Shaping an antibody against CutA

The starting design is an antibody Fv modelled against CutA, a bacterial divalent-cation tolerance protein.

Target: MTGINIVLTTCPSTEVAESIARKLVDEKLAACVNIISSVQSIYKWKGEVCAESECLLLIKTSVDRTEELKRMICEIHPYELPEVVVLNSTDGLKEYFEWVNNSVKREV

Starting design: VH: EVQLVESGGGLVKPGGSLRLSCAASGFTISDYAMHWVRQAPGKGLEWVSSIHRSGGSTYYADSVKGRFTISRDNSGNSLFLQMNSLRVEDTAVYYCARTAGDGSRFGDLTSLKNWGQGTLVTVSS VL: QSVLTQTPSASGTPGQRVTISCSGSRSDDVILDVYWFQQFPGAAPQLLIYRNDKRLSGVPARFSGSKSDTSASLAISGLRSEDEAHYYCAAFDIYKIAHVFGGGTKVTVL

Predicted complex (target, then binder):
């Protein structure tokens, strides 16, 4: 039990990705967000295979904060149906996980 | 065939209250984020309030926080703005607006595509 | 809340190109996705451009949008007398969870 989740979302530009990431960190909903530019999303829409250039965000947070994080993403995300996928961590460096948990603790 | 029709505007004294309505047709109101935007006479556009399509989270401009309440009735397909403690600077034409969703998962939820014709609120002593 | 700044007016003669700019009011403001409205006197605003450069269906091709890091532009090529109107930029402020409008630009056709 690590108590840490990684949440994936994609967005249309680096500017949007940075603004989302900064908001989530500032609200203590994420400890860190990695932004991977220039991913290509391939999918089917109206019978055709489409490709879009996007940015991928890897959002590190605690299990306790994940529901509120998902709600915030949906409120600020520009897409009608944003990708929001939660990955549970199974192992890692304990000191790093402690840092993540401490970074997203709610203020009393 | 999307239509938004505002009503409930009128003349009110400072400190008074008014409730605006927006009747939606041609779409299901709960599927979209809905907004109130106002325009003072001879002035530009000012965002007032939004309500999210699911869950119904609400957001307000600083100038109206604590005084205005956005809500919707999904069964009546209508949006509302309850305005309390009205001030002279609240005098404006009030528009309701819907986001530009196009039915795809990448549809834009941040731009305001459909607007009503507005209802005038005048706050005057 | 963030403020979008537009020049208050622009003018041109029929057939000319007119460009309207929209920028953040603080030096560190990054302009996100921008949308543009046209408003005729006594009428509701009409969306022209969304997501910086995407033209709404039915909007003439002479309207085009573009964006850099700190500013956005609406261009009207082949200016026509029916283009005389107020034009507003707008954006969504992720931090404030709020929509922000520019002050508007009156376009006059000479």
């Amino acid at each position: 039990m690590t108590g840490i989740n990684i949440v994936l979302t994609t967005c249309p530009s680096t500017e949007v990705a940075e603004s989302i990431a900064r908001k989530l960190v500032d609200e203590k909903l994420a400890a860190c967000v990695n932004i991977i530019s220039s991913v290509q999303s391939i999918y089917k829409w109206k019978g055709e295979v489409c490709a879009e250039s996007e940015c991928l965000l890897l959002i590190k947070t605690s299990v306790d904060r994940t529901e509120e994080l998902k709600r915030m993403i949906c409120e600020i995300h520009p897409y009608e149906l944003p990708e929001v996928v939660v990955l549970n961590s199974t192992d890692g460096l304990k000191e790093y996980f402690e840092w993540v948990n401490n970074s997203v603790k709610r203020e009393v | 065939e999307v239509q938004l029709v505002e009503s409930g505007g009128g003349l009110v004294k400072p400190g008074g209250s008014l409730r605006l309505s927006c009747a939606a047709s041609g779409f299901t109101i709960s599927d979209y984020a809905m907004h109130w935007v106002r325009q003072a006479p001879g002035k530009g556009l000012e965002w007032v309030s939004s309500i999210h399509r699911s869950g119904g989270s609400t957001y307000y401009a600083d100038s109206v926080k604590g005084r205005f309440t956005i809500s919707r009735d999904n069964s009546g397909n209508s949006l509302f703005l309850q305005m309390n403690s009205l001030r002279v600077e609240d005098t404006a034409v009030y528009y309701c607006a819907r986001t530009a969703g196009d039915g795809s998962r990448f549809g834009d939820l941040t731009s305001l595509k459909n607007w009503g014709q507005g209802t005038l609120v005048t706050v005057s002593s | 809340q963030s403020v979008l700044t537009q020049t208050p007016s622009a003018s041109g003669t029929p057939g000319q190109r007119v460009t309207i700019s929209c920028s953040g009011s603080r030096s560190d403001d990054v302009i996100l996705d921008v949308y543009w409205f046209q408003q005729f006197p006594g009428a509701a605003p009409q969306l022209l451009i969304y997501r910086n450069d995407k033209r709404l269906s039915g909007v003439p091709a002479r309207f085009s949008g573009s964006k850099s890091d700190t500013s956005a532009s609406l261009a009207i090529s082949g200016l026509r007398s029916e283009d005389e109107a107020h034009y507003y930029c707008a954006a969504f402020d992720i931090y404030k969870i709020a929509h922000v409008f520019g002050g508007g630009t009156k376009v006059t056709v000479l």

Numbering runs sequentially along each chain. Heavy-chain CDR-H3 follows the target's P78 to L81 loop, hydrogen bonding to its backbone and reaching nearby Y43 and W45, while CDR-H2 holds target E75. Light-chain CDR-L3 rests on the target's helices around K23, M72 and I76.

All structures and effects on binding here are computed, with nothing measured in a lab. Each variant is compared with the parent sequence, the best design up to that point.

What does heavy-chain G103S, written G103->S, do in the combination G103->S + F106->I? Result: the variant is a far poorer predicted binder. In the parent, the backbone of G103 hydrogen bonds to target E80, and F106 lies against target Y43 and Y79. The variant has no reliable pose, so its contacts cannot show which mutation is responsible.

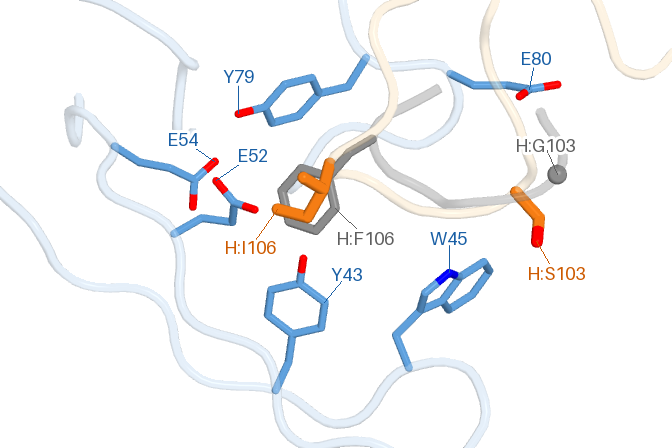
Heavy-chain G103->S + F106->I near target Y43, Y79 and E80, with old side chains gray, new ones orange and target residues blue. The close-ups each come from a single predicted structure, whose polar contacts are dashed; the text counts only contacts that most of the models share.

What about heavy-chain F106->K? Result: this is a better predicted binder and becomes the parent sequence. Lysine gives up the ring's contact with target Y43, still touches Y79, and forms salt bridges with E52 and E54. Its long stem and charged tip probably suit a site where aromatic rings sit beside acids.

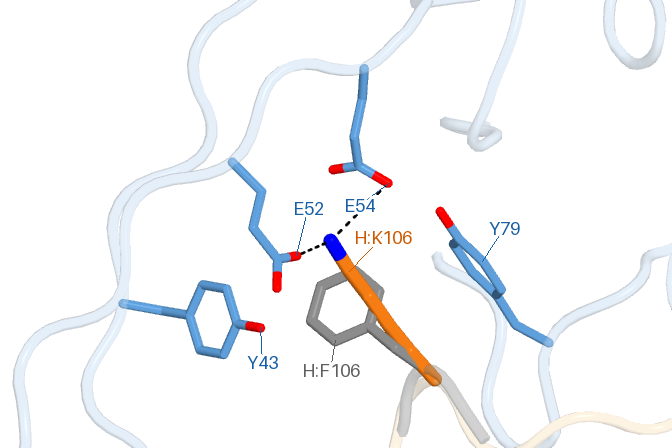
Heavy-chain F106->K with target Y43, E52, E54 and Y79.

How does heavy-chain G107->R + light-chain Y95->K fare? Result: it makes a much poorer predicted binder. The backbone hydrogen bond from G107 to target E80 disappears, and arginine only grazes that loop. In the light chain, K95 keeps a backbone bond to target K23 but loses tyrosine's packing against K23 and D26. Either loss could matter.

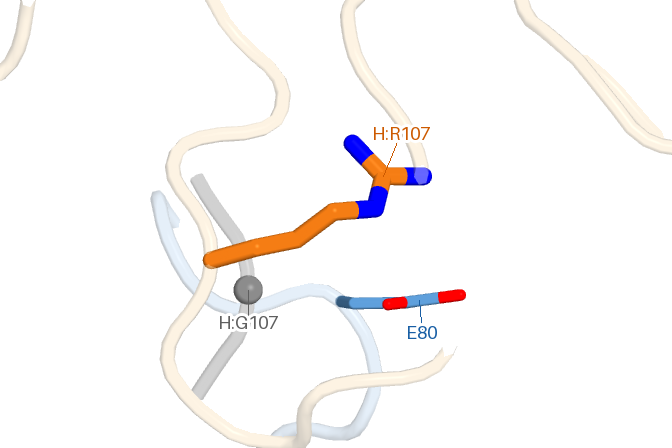
Heavy-chain G107->R beside target E80.

What happens with light-chain Y95->F? Result: predicted binding is about the same, and the parent stays. Phenylalanine preserves the contacts with target K23 and D26 and also touches R22, so the tyrosine hydroxyl appears dispensable.

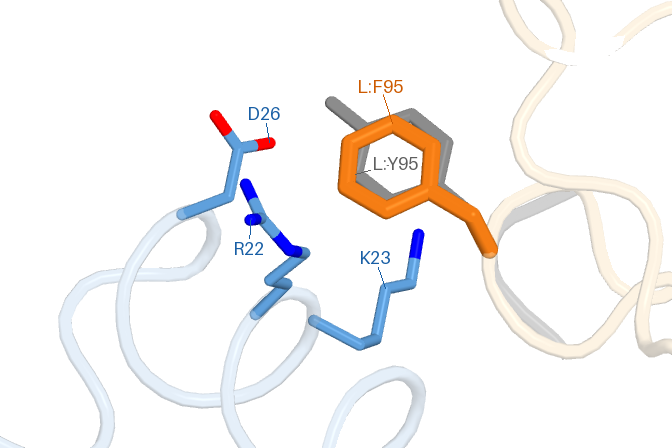
Light-chain Y95->F against target R22, K23 and D26.

And light-chain D33->F, in CDR-L1? Result: the variant is a poorer predicted binder. Aspartate has no lasting target contact, whereas phenylalanine settles against target P12, V16 and P78. Meanwhile, heavy-chain R105 loses its packing on target L81. The new hydrophobic contacts look favorable and do not explain the decline.

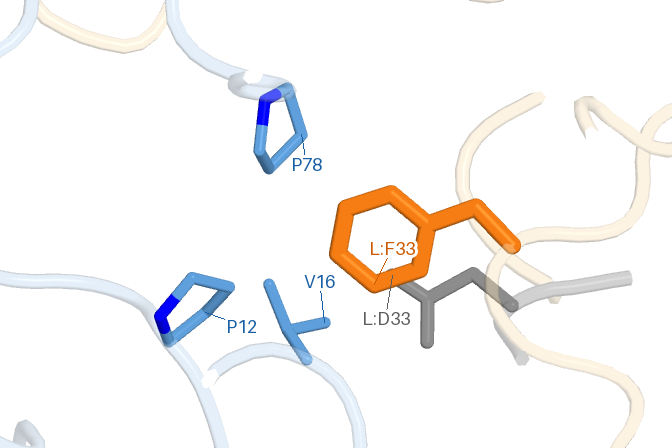
Light-chain D33->F with target P12, V16 and P78.

What comes of heavy-chain H52->Y + L109->G? Result: a better predicted binder emerges, and both mutations carry forward. Tyrosine rests on target E75 as histidine did. Glycine sheds leucine's packing against target Y79 and E80 but keeps the backbone bond to P78, and heavy-chain R105 gains a salt bridge to target E54. Removing bulk may let CDR-H3 settle differently, though neither mutation is tested alone.

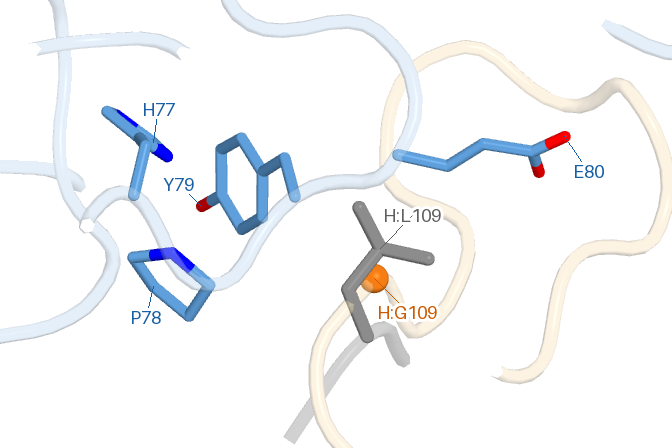
Heavy-chain L109->G beside the target loop from H77 to E80.

How does heavy-chain S104->V + G107->K compare? Result: the pair gives a far poorer predicted binder. Valine contacts target W45 as serine did, and lysine retains the backbone bond to target E80, so the contacts offer little explanation. Both replacements of G107 accompany large drops, suggesting a need for glycine's small size or flexibility, but each comes with another mutation.

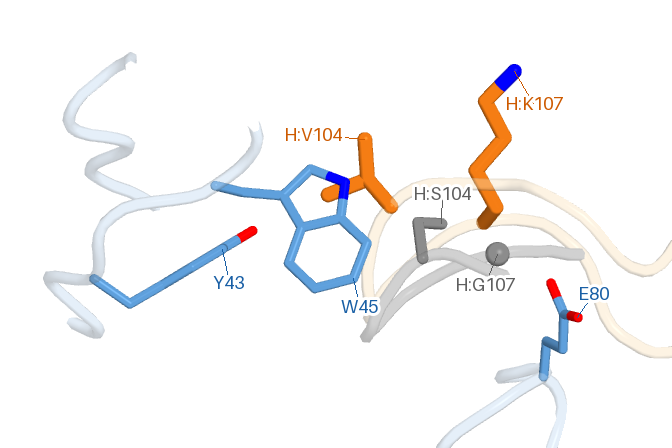
Heavy-chain S104->V + G107->K with target Y43, W45 and E80.

What is the effect of heavy-chain S57->G? Result: the variant is an equally good predicted binder, so the parent stands. Serine's side-chain hydrogen bond to target E75 goes, while the backbone bond remains. The hydroxyl may be redundant because heavy-chain Y59 also bonds to that glutamate.

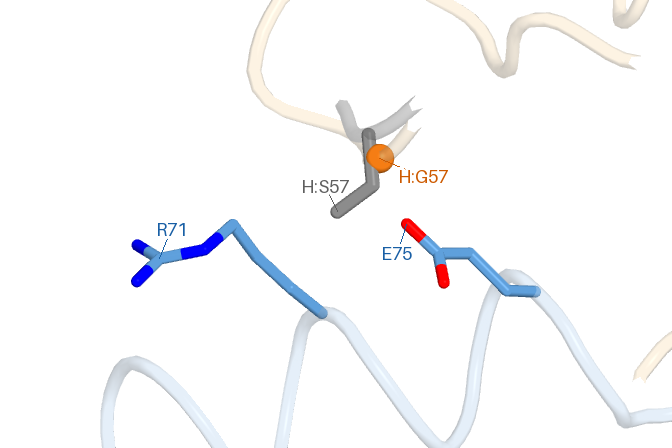
Heavy-chain S57->G near target R71 and E75.

What about heavy-chain R105->P + light-chain Y95->F? Result: together they make a better predicted binder, which becomes the parent. Proline trades arginine's salt bridge with target E54 for packing against Y43 and W45, and may stiffen CDR-H3. Target E80 gains a hydrogen bond from heavy-chain T99, while losing its backbone partners at heavy-chain D102 and G103 and the nearby negative charge of D102. Light-chain F95 keeps tyrosine's contacts and was neutral on an earlier parent, making proline the likelier contributor.

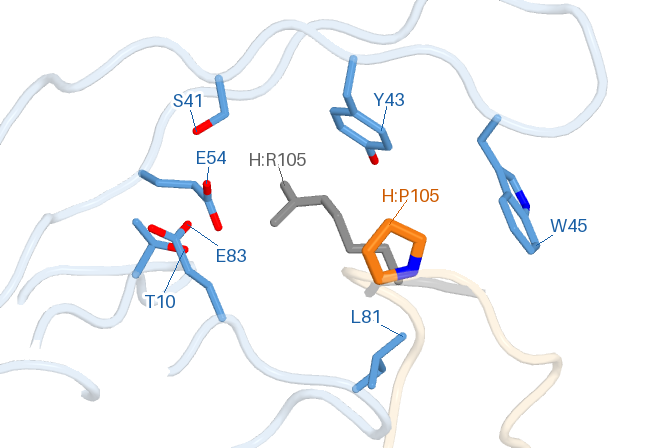
Heavy-chain R105->P with target Y43, W45, E54 and L81.

Does light-chain L56->P change anything? Result: predicted binding holds level, and the mutation is left behind. Neither residue makes a lasting target contact at this CDR-L2 position.

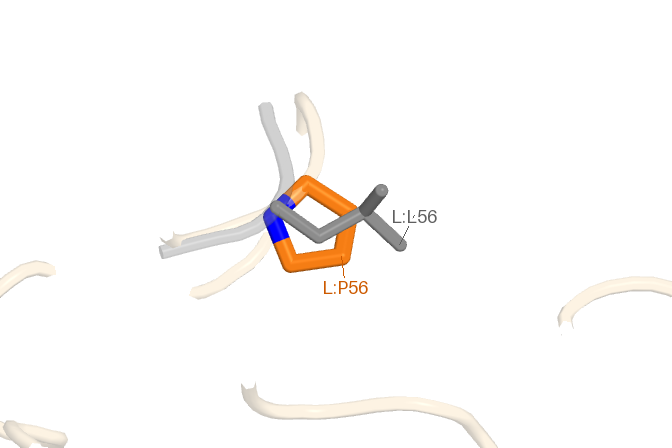
Light-chain L56->P, with no target residue close enough to draw.

How does heavy-chain P105->L + light-chain D33->R do? Result: this one is a poorer predicted binder. Leucine keeps proline's contacts with target Y43 and W45 and adds L81, while arginine leans on target P78, which aspartate only brushed. However, target E80 loses its bond to heavy-chain T99 and again lies near the negative heavy-chain D102. That rearrangement may cost something, although the mutations cannot be separated.

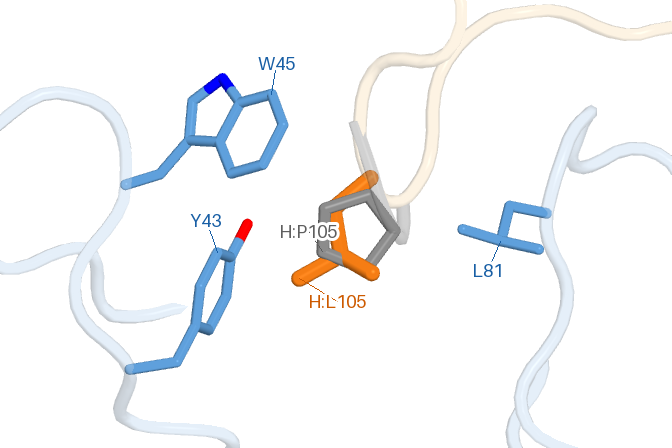
Heavy-chain P105->L with target Y43, W45 and L81.

What follows from heavy-chain K106->R + G109->E? Result: a much poorer predicted binder comes out. Arginine keeps the salt bridge to target E54 but loses lysine's contact with E52. Glutamate retains the backbone bond to target P78 and adds packing on P78 and Y79, while heavy-chain P105 loses target Y43. Extra bulk, or another acid near target E80, could be responsible.

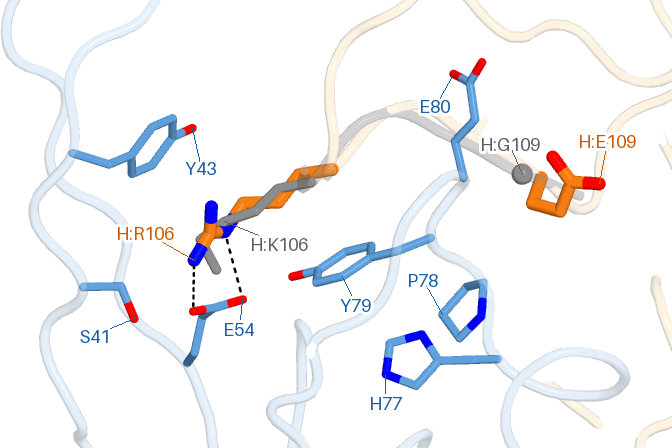
Heavy-chain K106->R + G109->E with target Y43, E54, P78, Y79 and E80.

What about heavy-chain T110->Q + light-chain D33->F? Result: the variant is neither a better nor a poorer predicted binder, and the parent stays. Where threonine only skimmed the target, glutamine bonds to the I76 backbone and rests on P78. Phenylalanine again meets target P12, V16 and P78, and glutamine may offset its earlier penalty. The E80 rearrangement seen with heavy-chain P105->L recurs here, so it need not bring a net loss.

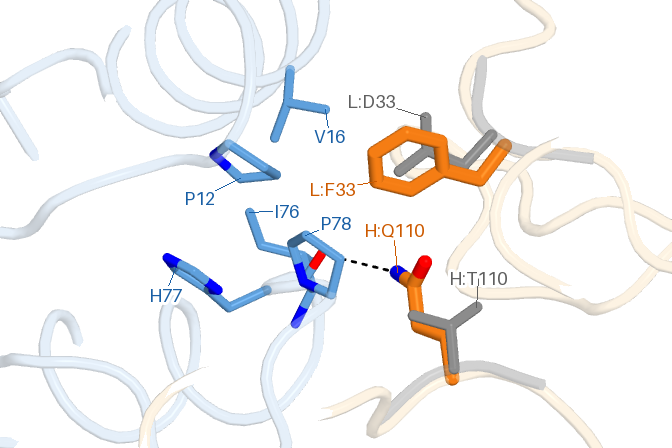
Heavy-chain T110->Q + light-chain D33->F with target P12, V16, I76 and P78.

How does heavy-chain G56->R + Y59->M turn out? Result: it is a poorer predicted binder. Arginine reaches the backbone of target C74, H77 and Y79 from a position that had little contact. Methionine cannot reproduce tyrosine's hydrogen bond to target E75, and heavy-chain Y52 and S57 lose contacts there too. The looser hold on E75 plausibly outweighs the new bonds.

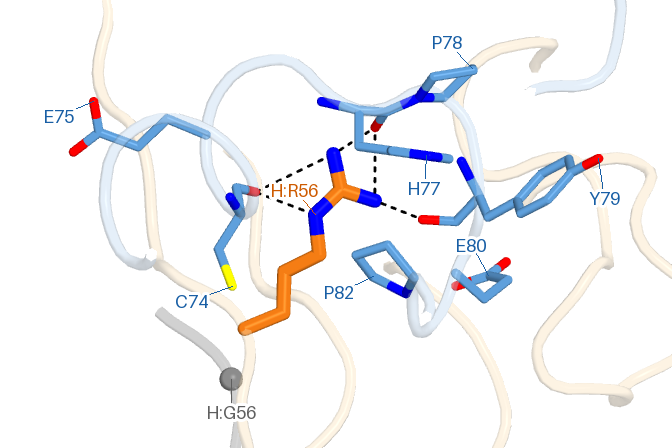
Heavy-chain G56->R near target C74, E75, H77 and Y79, with the old binder overlaid on the new pose.

What does heavy-chain I29->L + R53->K do? Result: predicted binding is essentially unchanged, so neither is kept. Position 29 has no lasting target contact either way. Lysine gives up arginine's salt bridge and hydrogen bond with target E80, which seem less important than they look.

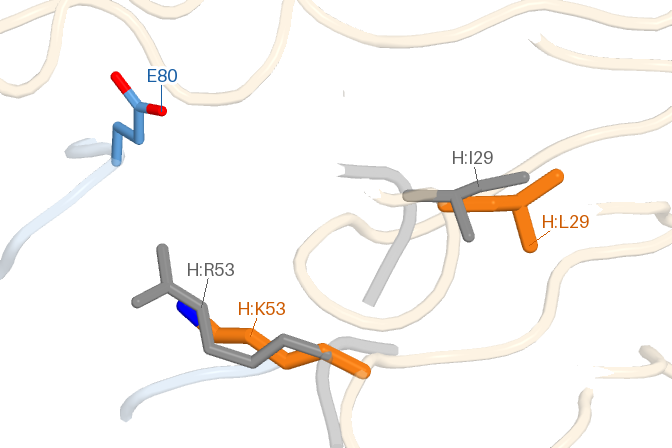
Heavy-chain I29->L + R53->K with target E80.

And heavy-chain Y52->R? Result: the mutation yields a far poorer predicted binder. Tyrosine's packing on target E75 gives way to hydrogen bonds with the backbone of C74, H77 and Y79. Heavy-chain S57 lets go of target E75, and heavy-chain R53 loses its bond to the E80 backbone. As with heavy-chain G56->R, reaching those target backbone groups seems to pull CDR-H2 out of place.

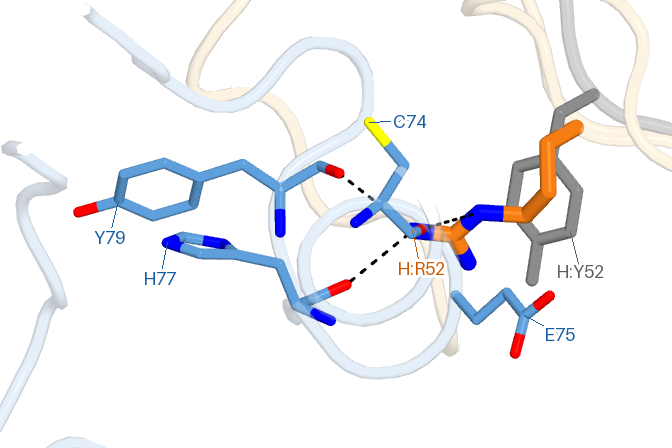
Heavy-chain Y52->R near target C74, E75, H77 and Y79, with the old binder overlaid on the new pose.

What happens with heavy-chain G55->L? Result: the variant is a comparable predicted binder, and the parent remains. Both residues merely brush target R71, so the added bulk probably finds little to engage.

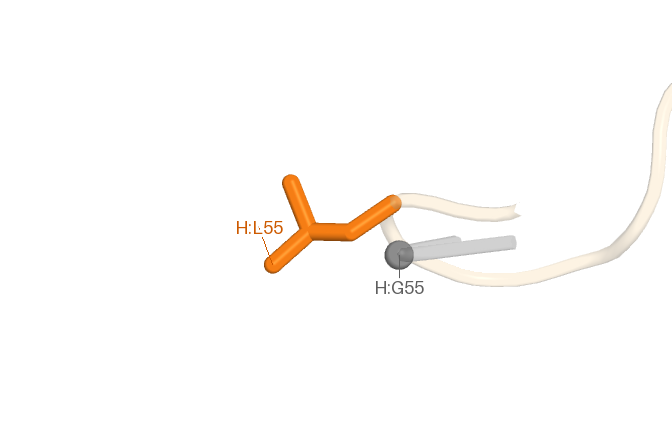
Heavy-chain G55->L, with no target residue close enough to draw.

The best design overall carries heavy-chain H52->Y + R105->P + F106->K + L109->G and light-chain Y95->F. It is a far better predicted binder than the starting design, with a confidently modelled interface.

Final design: VH: EVQLVESGGGLVKPGGSLRLSCAASGFTISDYAMHWVRQAPGKGLEWVSSIYRSGGSTYYADSVKGRFTISRDNSGNSLFLQMNSLRVEDTAVYYCARTAGDGSPKGDGTSLKNWGQGTLVTVSS VL: QSVLTQTPSASGTPGQRVTISCSGSRSDDVILDVYWFQQFPGAAPQLLIYRNDKRLSGVPARFSGSKSDTSASLAISGLRSEDEAHYYCAAFDIFKIAHVFGGGTKVTVL

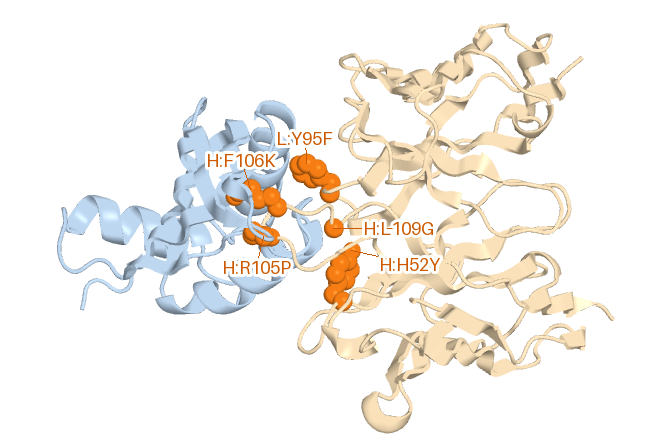
The final complex, with the target pale blue, the binder pale orange and side chains that differ from the start as orange spheres.

The predictions favor a heavy-chain CDR-H3 that hugs the target loop through backbone bonds, with glycines at 107 and 109 beside target E80 and P78. They favor compact proline at heavy-chain 105 against target Y43 and W45, and lysine at 106 reaching past Y79 to E52 and E54. Target E75 is best served by tyrosines at heavy-chain 52 and 59. On the target helices, the favored arrangement is an aromatic ring at light-chain 95 against R22 and K23, with hydrophobic light-chain F92, I94 and I97 covering I76.

The changes to avoid, judging partly from paired mutations, are large charged residues at heavy-chain 107 and 109, and arginines at heavy-chain 52 or 56 that loosen the hold on target E75. Bulk at light-chain 33 brings no predicted gain, even when it adds contacts.